Client: The target is acyl carrier protein from Alphaproteobacteria: MASVEEEIYDIVSDKADVPREKLEREARLDDLEIESLDIVEIIFAIEEKFDIQIPYNANDQEMEFETVGHVVDAVKKVIEEQT

The starting nanobody is: QVQLVESGGGVVQPGRSLRLSCAASGFRFSIMNMGWYRQAPGKQRELVASIDRTGGTTNYADSVKGRFTISRDNSKNTMYLQMNSLKPEDTAVYYCATNYNVLGIEIDYWGQGTQVTVSS

Co-folded model of the target and the binder:
Amino acid sequence: MASVEEEIYDIVSDKADVPREKLEREARLDDLEIESLDIVEIIFAIEEKFDIQIPYNANDQEMEFETVGHVVDAVKKVIEEQT
Amino acid sequence: QVQLVESGGGVVQPGRSLRLSCAASGFRFSIMNMGWYRQAPGKQRELVASIDRTGGTTNYADSVKGRFTISRDNSKNTMYLQMNSLKPEDTAVYYCATNYNVLGIEIDYWGQGTQVTVSS
């Protein structure tokens, strides 16, 4: 059974065409070169997979996410709050 | 490549109606939140109306509430703005745009705009 983290990595790899082996918690988002529209597809796929709605319009900007681990942890928090 | 193409602008008298359309291509329209913006000469661009990907949630600037209606048809990749009871103050260039901000990531695609002029 894949963990939430592993499922997110599979989605990112599939939608953004990023080699799966580059996806680890310490990987920097700057280095992955994910296209803007692929981000929309990734977020939608995550929402569908976990049956959640990631907030679209937070007026208070979250801290800037530097690594894949930061994004995974933010998604896990949403999953915990909504399931 | 992303294209957002507005149509339906023009010159009309106060109290008349116009319907703007925005044809979208180059991305999956049905999962994208969208908006109409406008910019009058010498003013900052302002959000007029926004609509979520399903059409279930809409928002309007106070200045247009009750007069303007945003809608979308995902089967046609098109967003609309019905503008009733037009006033001279509505004169502006109207832009179709993506309205997406998730996890601090903004997706900014804009059309070229369509001119709406309300004058006698």

Consultant: All structures and binding outcomes here are predictions, with no affinity measurements behind them.

Client: Numbering each chain sequentially, what does N33I in the binder's CDR1 do?

Consultant: It ranks about level with the start and is not kept. Isoleucine lies against target Y56, as asparagine does. Elsewhere, binder L103 gains contact with target I43 and binder Y109 hydrogen-bonds to target S36, while binder Y100 loses target V40.

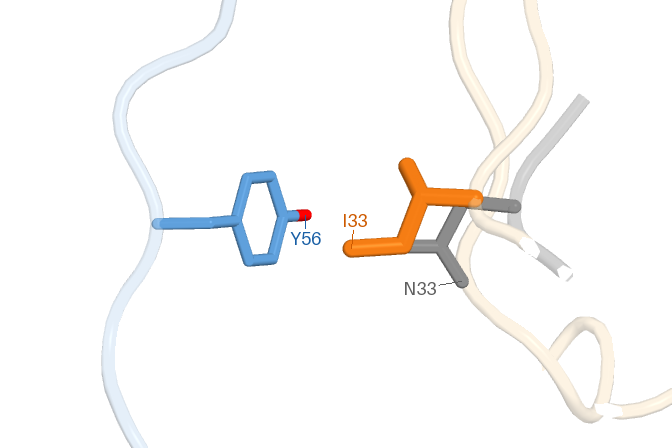
N33I beside target Y56, with the old side chain gray, the new one orange and target residues blue. Dashes in these pictures mark polar contacts in a single prediction; the discussion ignores those that don't recur across predictions.

Client: What about I31T, also in CDR1?

Consultant: This mutant scores far below the start. Isoleucine spans V40, E41 and F44 on a target helix. Threonine retains only F44, and binder R53 loses its own contact with that ring. A smaller, polar side chain probably covers this largely hydrophobic patch poorly.

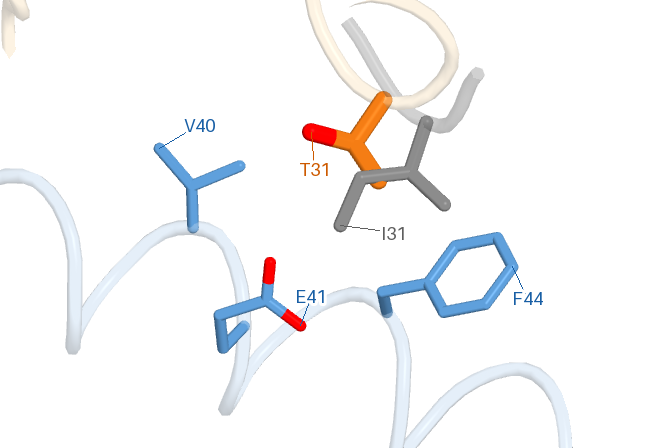
I31T with target V40, E41 and F44.

Client: And I31V?

Consultant: It is predicted to impair binding, though less than threonine. Valine keeps target V40 and F44 but loses E41. Since valine and threonine are similar in shape, hydrophobic character seems to matter here, along with isoleucine's extra reach.

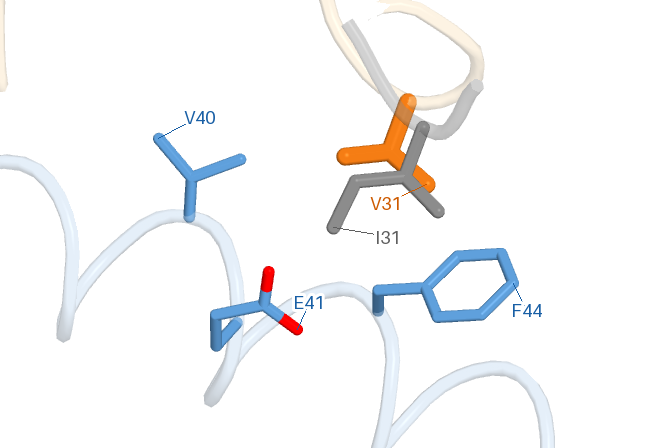
I31V with target V40, E41 and F44.

Client: How does R53H in CDR2 fare?

Consultant: It scores about the same as the start, so arginine stays. Histidine still meets target F44 but gives up the salt bridge to target E47, and binder R28 loses contact with F44. That salt bridge appears dispensable.

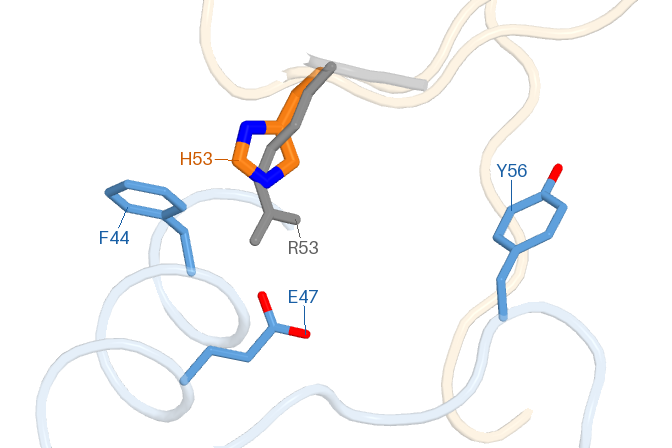
R53H near target F44, E47 and Y56.

Client: What happens with I31W?

Consultant: The mutant is far less likely to bind, by the model. It cannot be placed reliably on the target, so there are no new contacts to read. Tryptophan may be too bulky for isoleucine's place against target V40, E41 and F44.

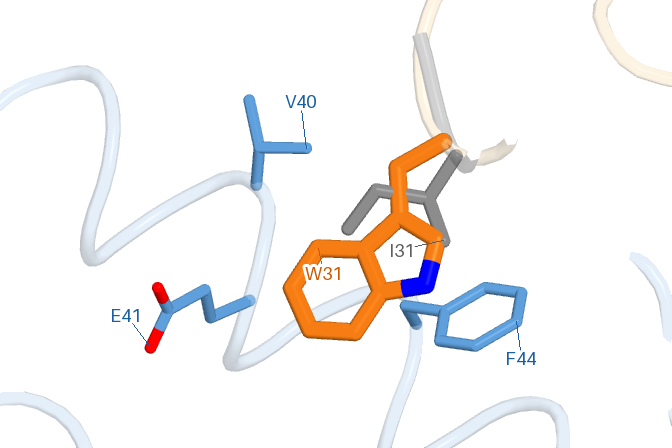
I31W with target V40, E41 and F44.

Client: What does N33D do?

Consultant: It ranks lower than the start. Aspartate still touches target Y56, while binder L103 gains target I43 and binder Y100 loses target V40. Both shifts also accompany N33I, so they don't explain the drop. Adding negative charge against an acidic target may be the cost.

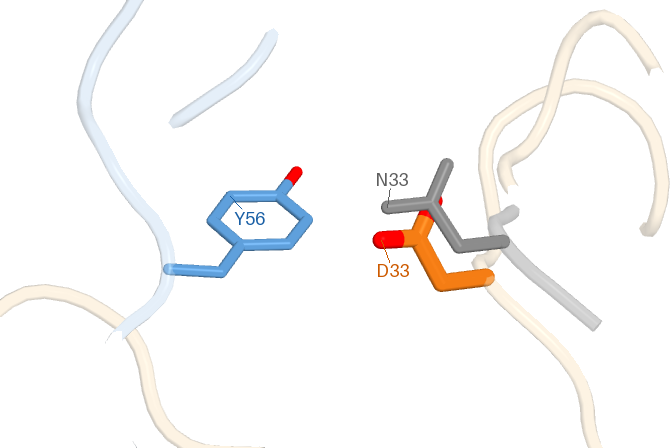
N33D beside target Y56.

Client: And I31G?

Consultant: This change is predicted to impair binding severely, and no dependable bound arrangement emerges. Glycine removes the side chain that covers target V40, E41 and F44, and may also loosen the loop. Position 31 appears to need a hydrophobic side chain of closely matched size.

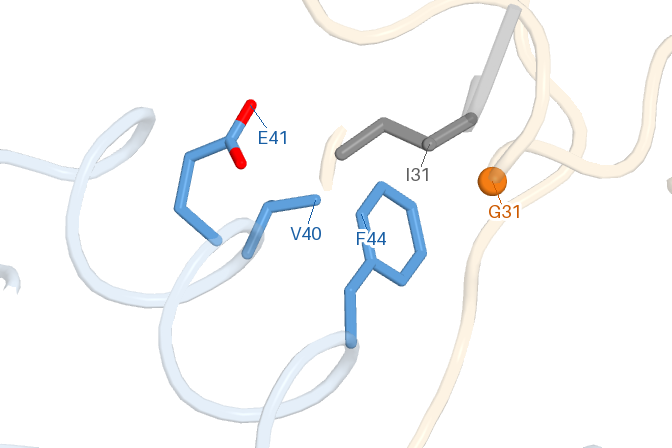
I31G with target V40, E41 and F44.

Client: In CDR3, what comes of N101F?

Consultant: Predicted binding is essentially unchanged, and asparagine stays. It only grazes target P55, Y56, N57 and Q61, whereas phenylalanine rests against N57 and forms a backbone-to-backbone hydrogen bond with it. Such a bond needs no aromatic ring, and the added contact brings no evident benefit.

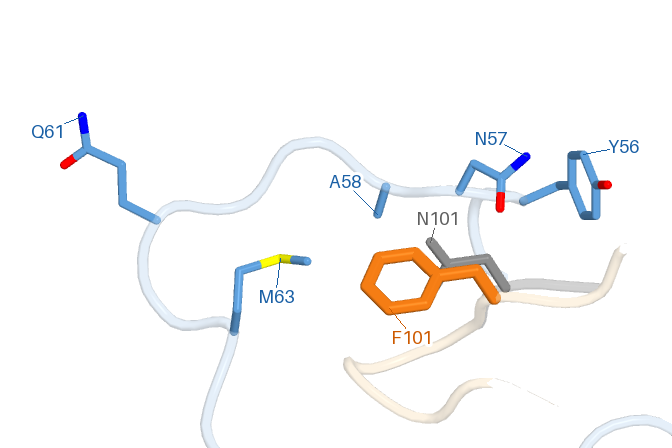
N101F near target Y56, N57, A58, Q61 and M63.

Client: How about Y109F?

Consultant: It ranks alongside the start and is not adopted. Either ring lies against target L37, which suggests that tyrosine's hydroxyl contributes little in this design.

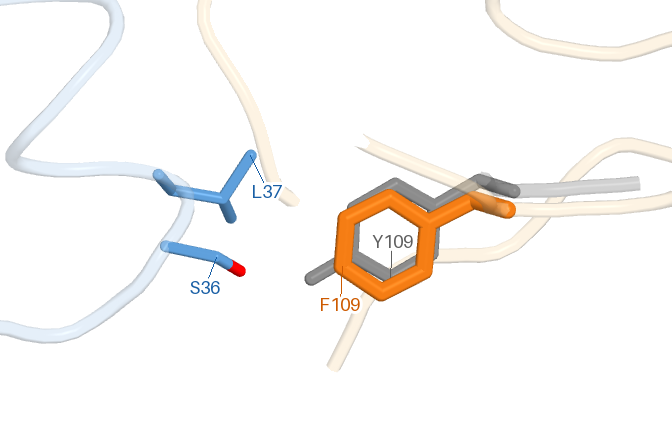
Y109F with target S36 and L37.

Client: What is the result for N33Y?

Consultant: The mutant is about as likely to bind as the start, by the model, and is set aside. Tyrosine keeps the contact with target Y56, while binder Y100 loses target V40 and binder I107 loses target S36. A large ring alone seems to offer no net advantage.

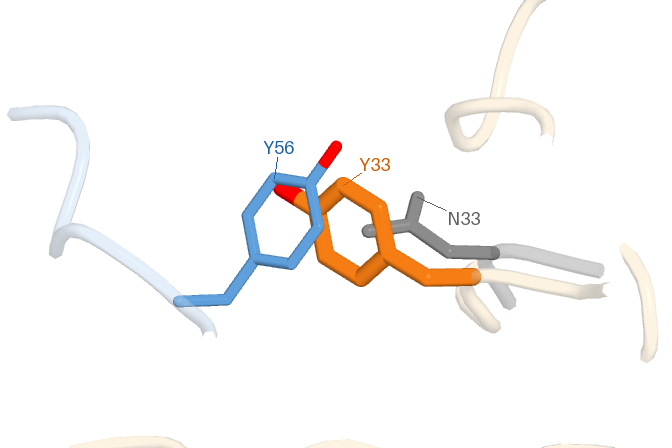
N33Y beside target Y56.

Client: And V102F in CDR3?

Consultant: It scores below the start. Valine touches target I43, I54 and Y56, and phenylalanine loses Y56. Next door, binder L103 trades target I54 for V71. The larger side chain probably disturbs how this stretch of loop sits in the hydrophobic site.

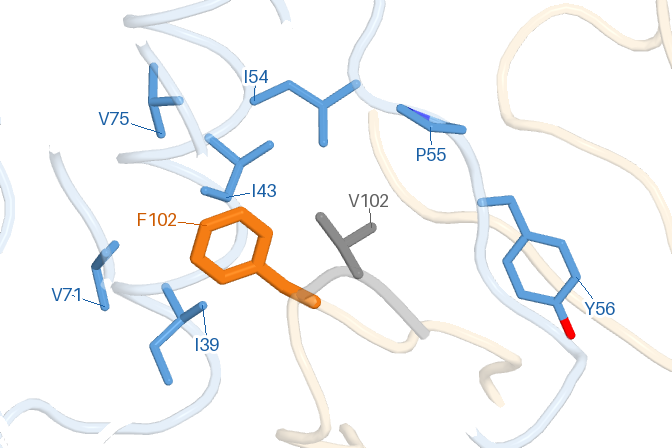
V102F among target I39, I43, I54, Y56 and V71.

Client: What does Y100Q do?

Consultant: It makes binding less likely, by the model. Tyrosine bridges target V40 and Y56, while glutamine reaches only Y56. Binder N33, R53 and V102 also lose target Y56, F44 and I54 respectively, although binder L103 gains target I43. The ring seems to support the surrounding interface as well as its own contacts.

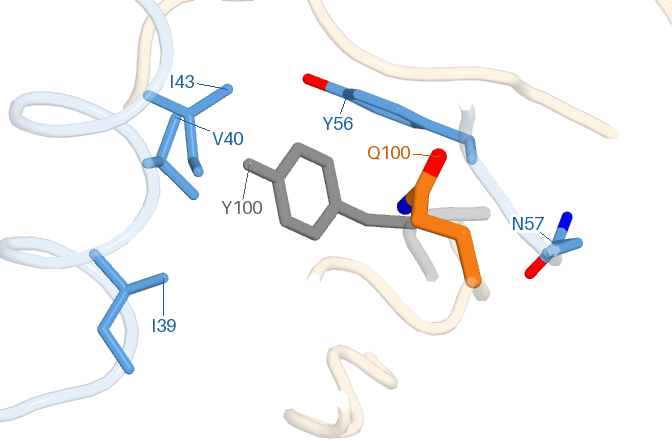
Y100Q with target I39, V40, I43, Y56 and N57.

Client: And Y109L?

Consultant: It scores level with the start, which remains the best design so far. Leucine only brushes target L37, where tyrosine makes fuller contact, so this contact appears to carry little weight.

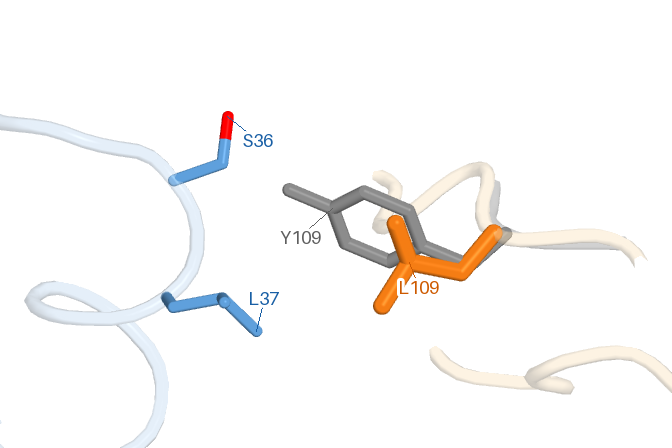
Y109L with target S36 and L37.

Client: How does L103W fare?

Consultant: It is predicted to improve binding, and this mutant becomes the best design so far. Leucine contacts target I54 and F65. Tryptophan keeps both and adds target I43, A74 and V75, though binder V102 loses I54. The broad indole ring probably fills a hydrophobic pocket that leucine only partly occupies.

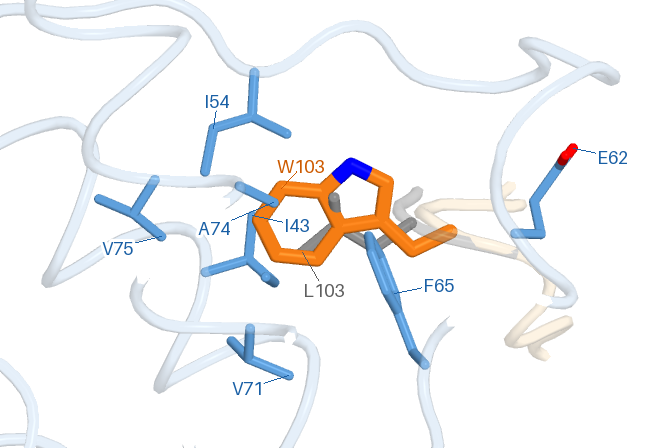
L103W among target I43, I54, F65, V71, A74 and V75.

Client: With W103 carried forward, what does F27S in CDR1 do?

Consultant: It ranks far lower than the best design so far. Phenylalanine lies against target L37, and with serine the complex cannot be modelled with confidence. The cause may be lost hydrophobic cover, or lost support for the shape of CDR1.

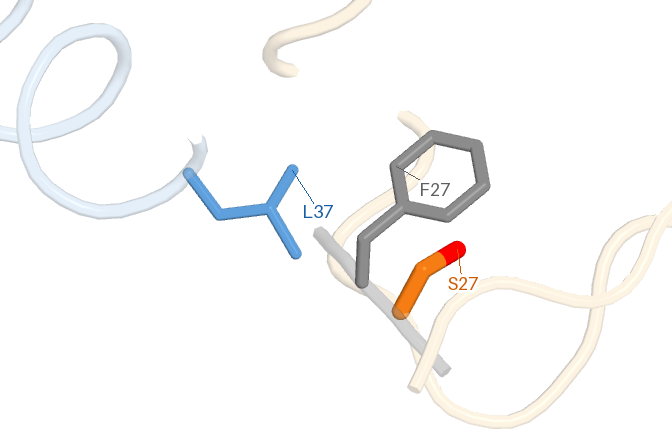
F27S laid onto the earlier design's pose, beside target L37.

Client: What about R28K?

Consultant: This mutant scores below the best design so far. Arginine forms a salt bridge with target E41 and leans on target F44, whereas lysine hardly reaches E41. The charge is the same, so arginine's length and flat guanidinium group are probably what count.

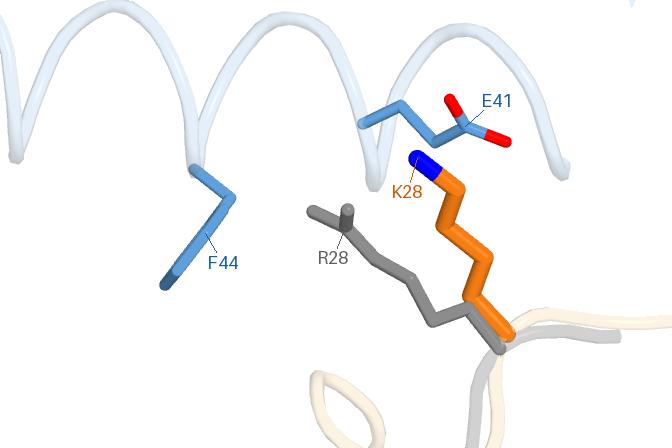
R28K with target E41 and F44.

Client: And G104H in CDR3?

Consultant: It ranks about even with the best design so far, so glycine stays. Glycine has only a glancing contact with target E62, while histidine meets target N59 and F65. There appears to be room for a side chain, but little reward for this one.

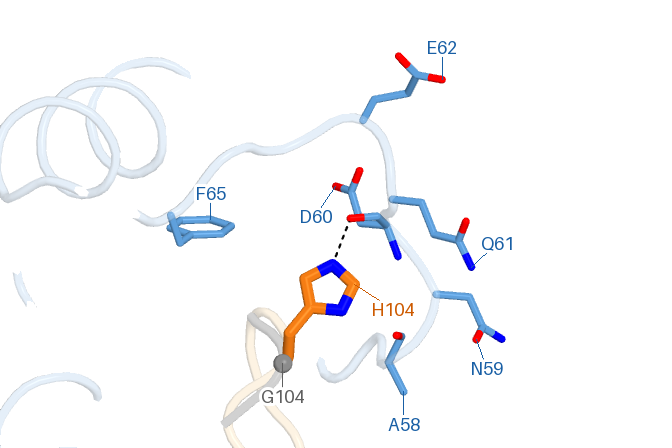
G104H near target N59, Q61, E62 and F65.

Client: What does N33H do?

Consultant: It scores above the best design so far and is kept. Histidine contacts target Y56, as asparagine does. Binder Y109 gains a hydrogen bond to target S36, and binder R28 adds packing against target E41 but nears the like-charged target K15. Binder N101 loses packing against target N57, and binder W103 loses target A74.

A compact, polar ring may suit target Y56, but the contacts don't clearly explain the gain. The other changes at position 33 were made without W103, so they are not strictly comparable.

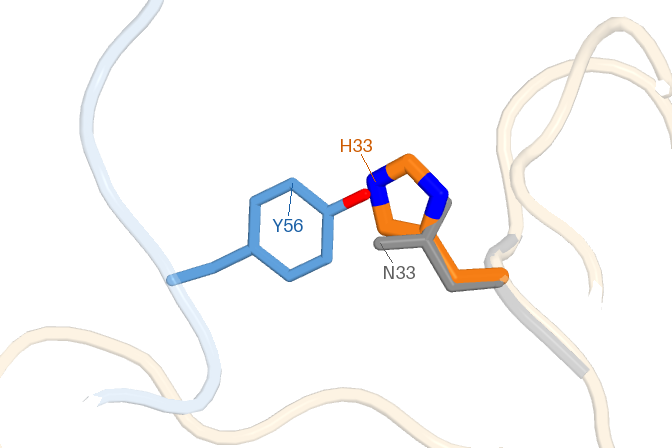
N33H beside target Y56.

Client: Which design is best overall?

Consultant: The one carrying L103W and N33H, which ranks far higher than the start and has a confidently predicted interface. Its sequence is: QVQLVESGGGVVQPGRSLRLSCAASGFRFSIMHMGWYRQAPGKQRELVASIDRTGGTTNYADSVKGRFTISRDNSKNTMYLQMNSLKPEDTAVYYCATNYNVWGIEIDYWGQGTQVTVSS

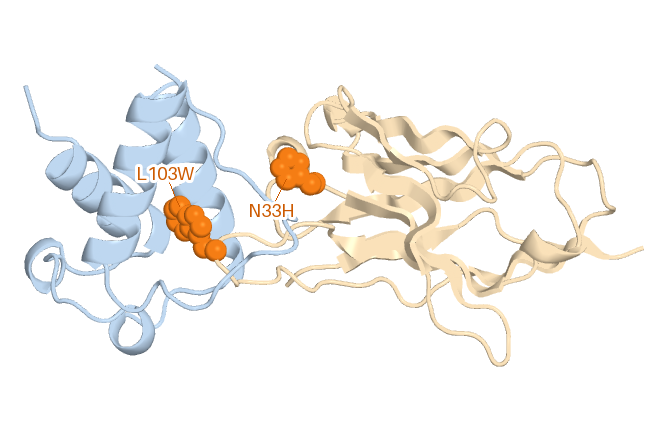
The final complex, with the target pale blue, the binder pale orange and the changed side chains H33 and W103 as orange spheres.

Client: What does this target want from a binder?

Consultant: The predictions favor well-fitted hydrophobic side chains in two areas. On the target's helical face, L37, V40, E41 and F44 are met by CDR1: phenylalanine at 27, arginine at 28 for the E41 salt bridge, and isoleucine at 31. The target's pocket around I43, I54, F65, V71 and V75 is met by CDR3, with a large tryptophan at 103 beside a small valine at 102. Binder Y100 links target V40 to Y56, and histidine at binder position 33 is favored next to Y56.

Binder positions 53, 101, 104 and 109 tolerate the changes tried, without predicted gain. The predictions argue against shrinking or greatly enlarging residue 31, and against serine at 27, lysine at 28, aspartate at 33, glutamine at 100 and phenylalanine at 102.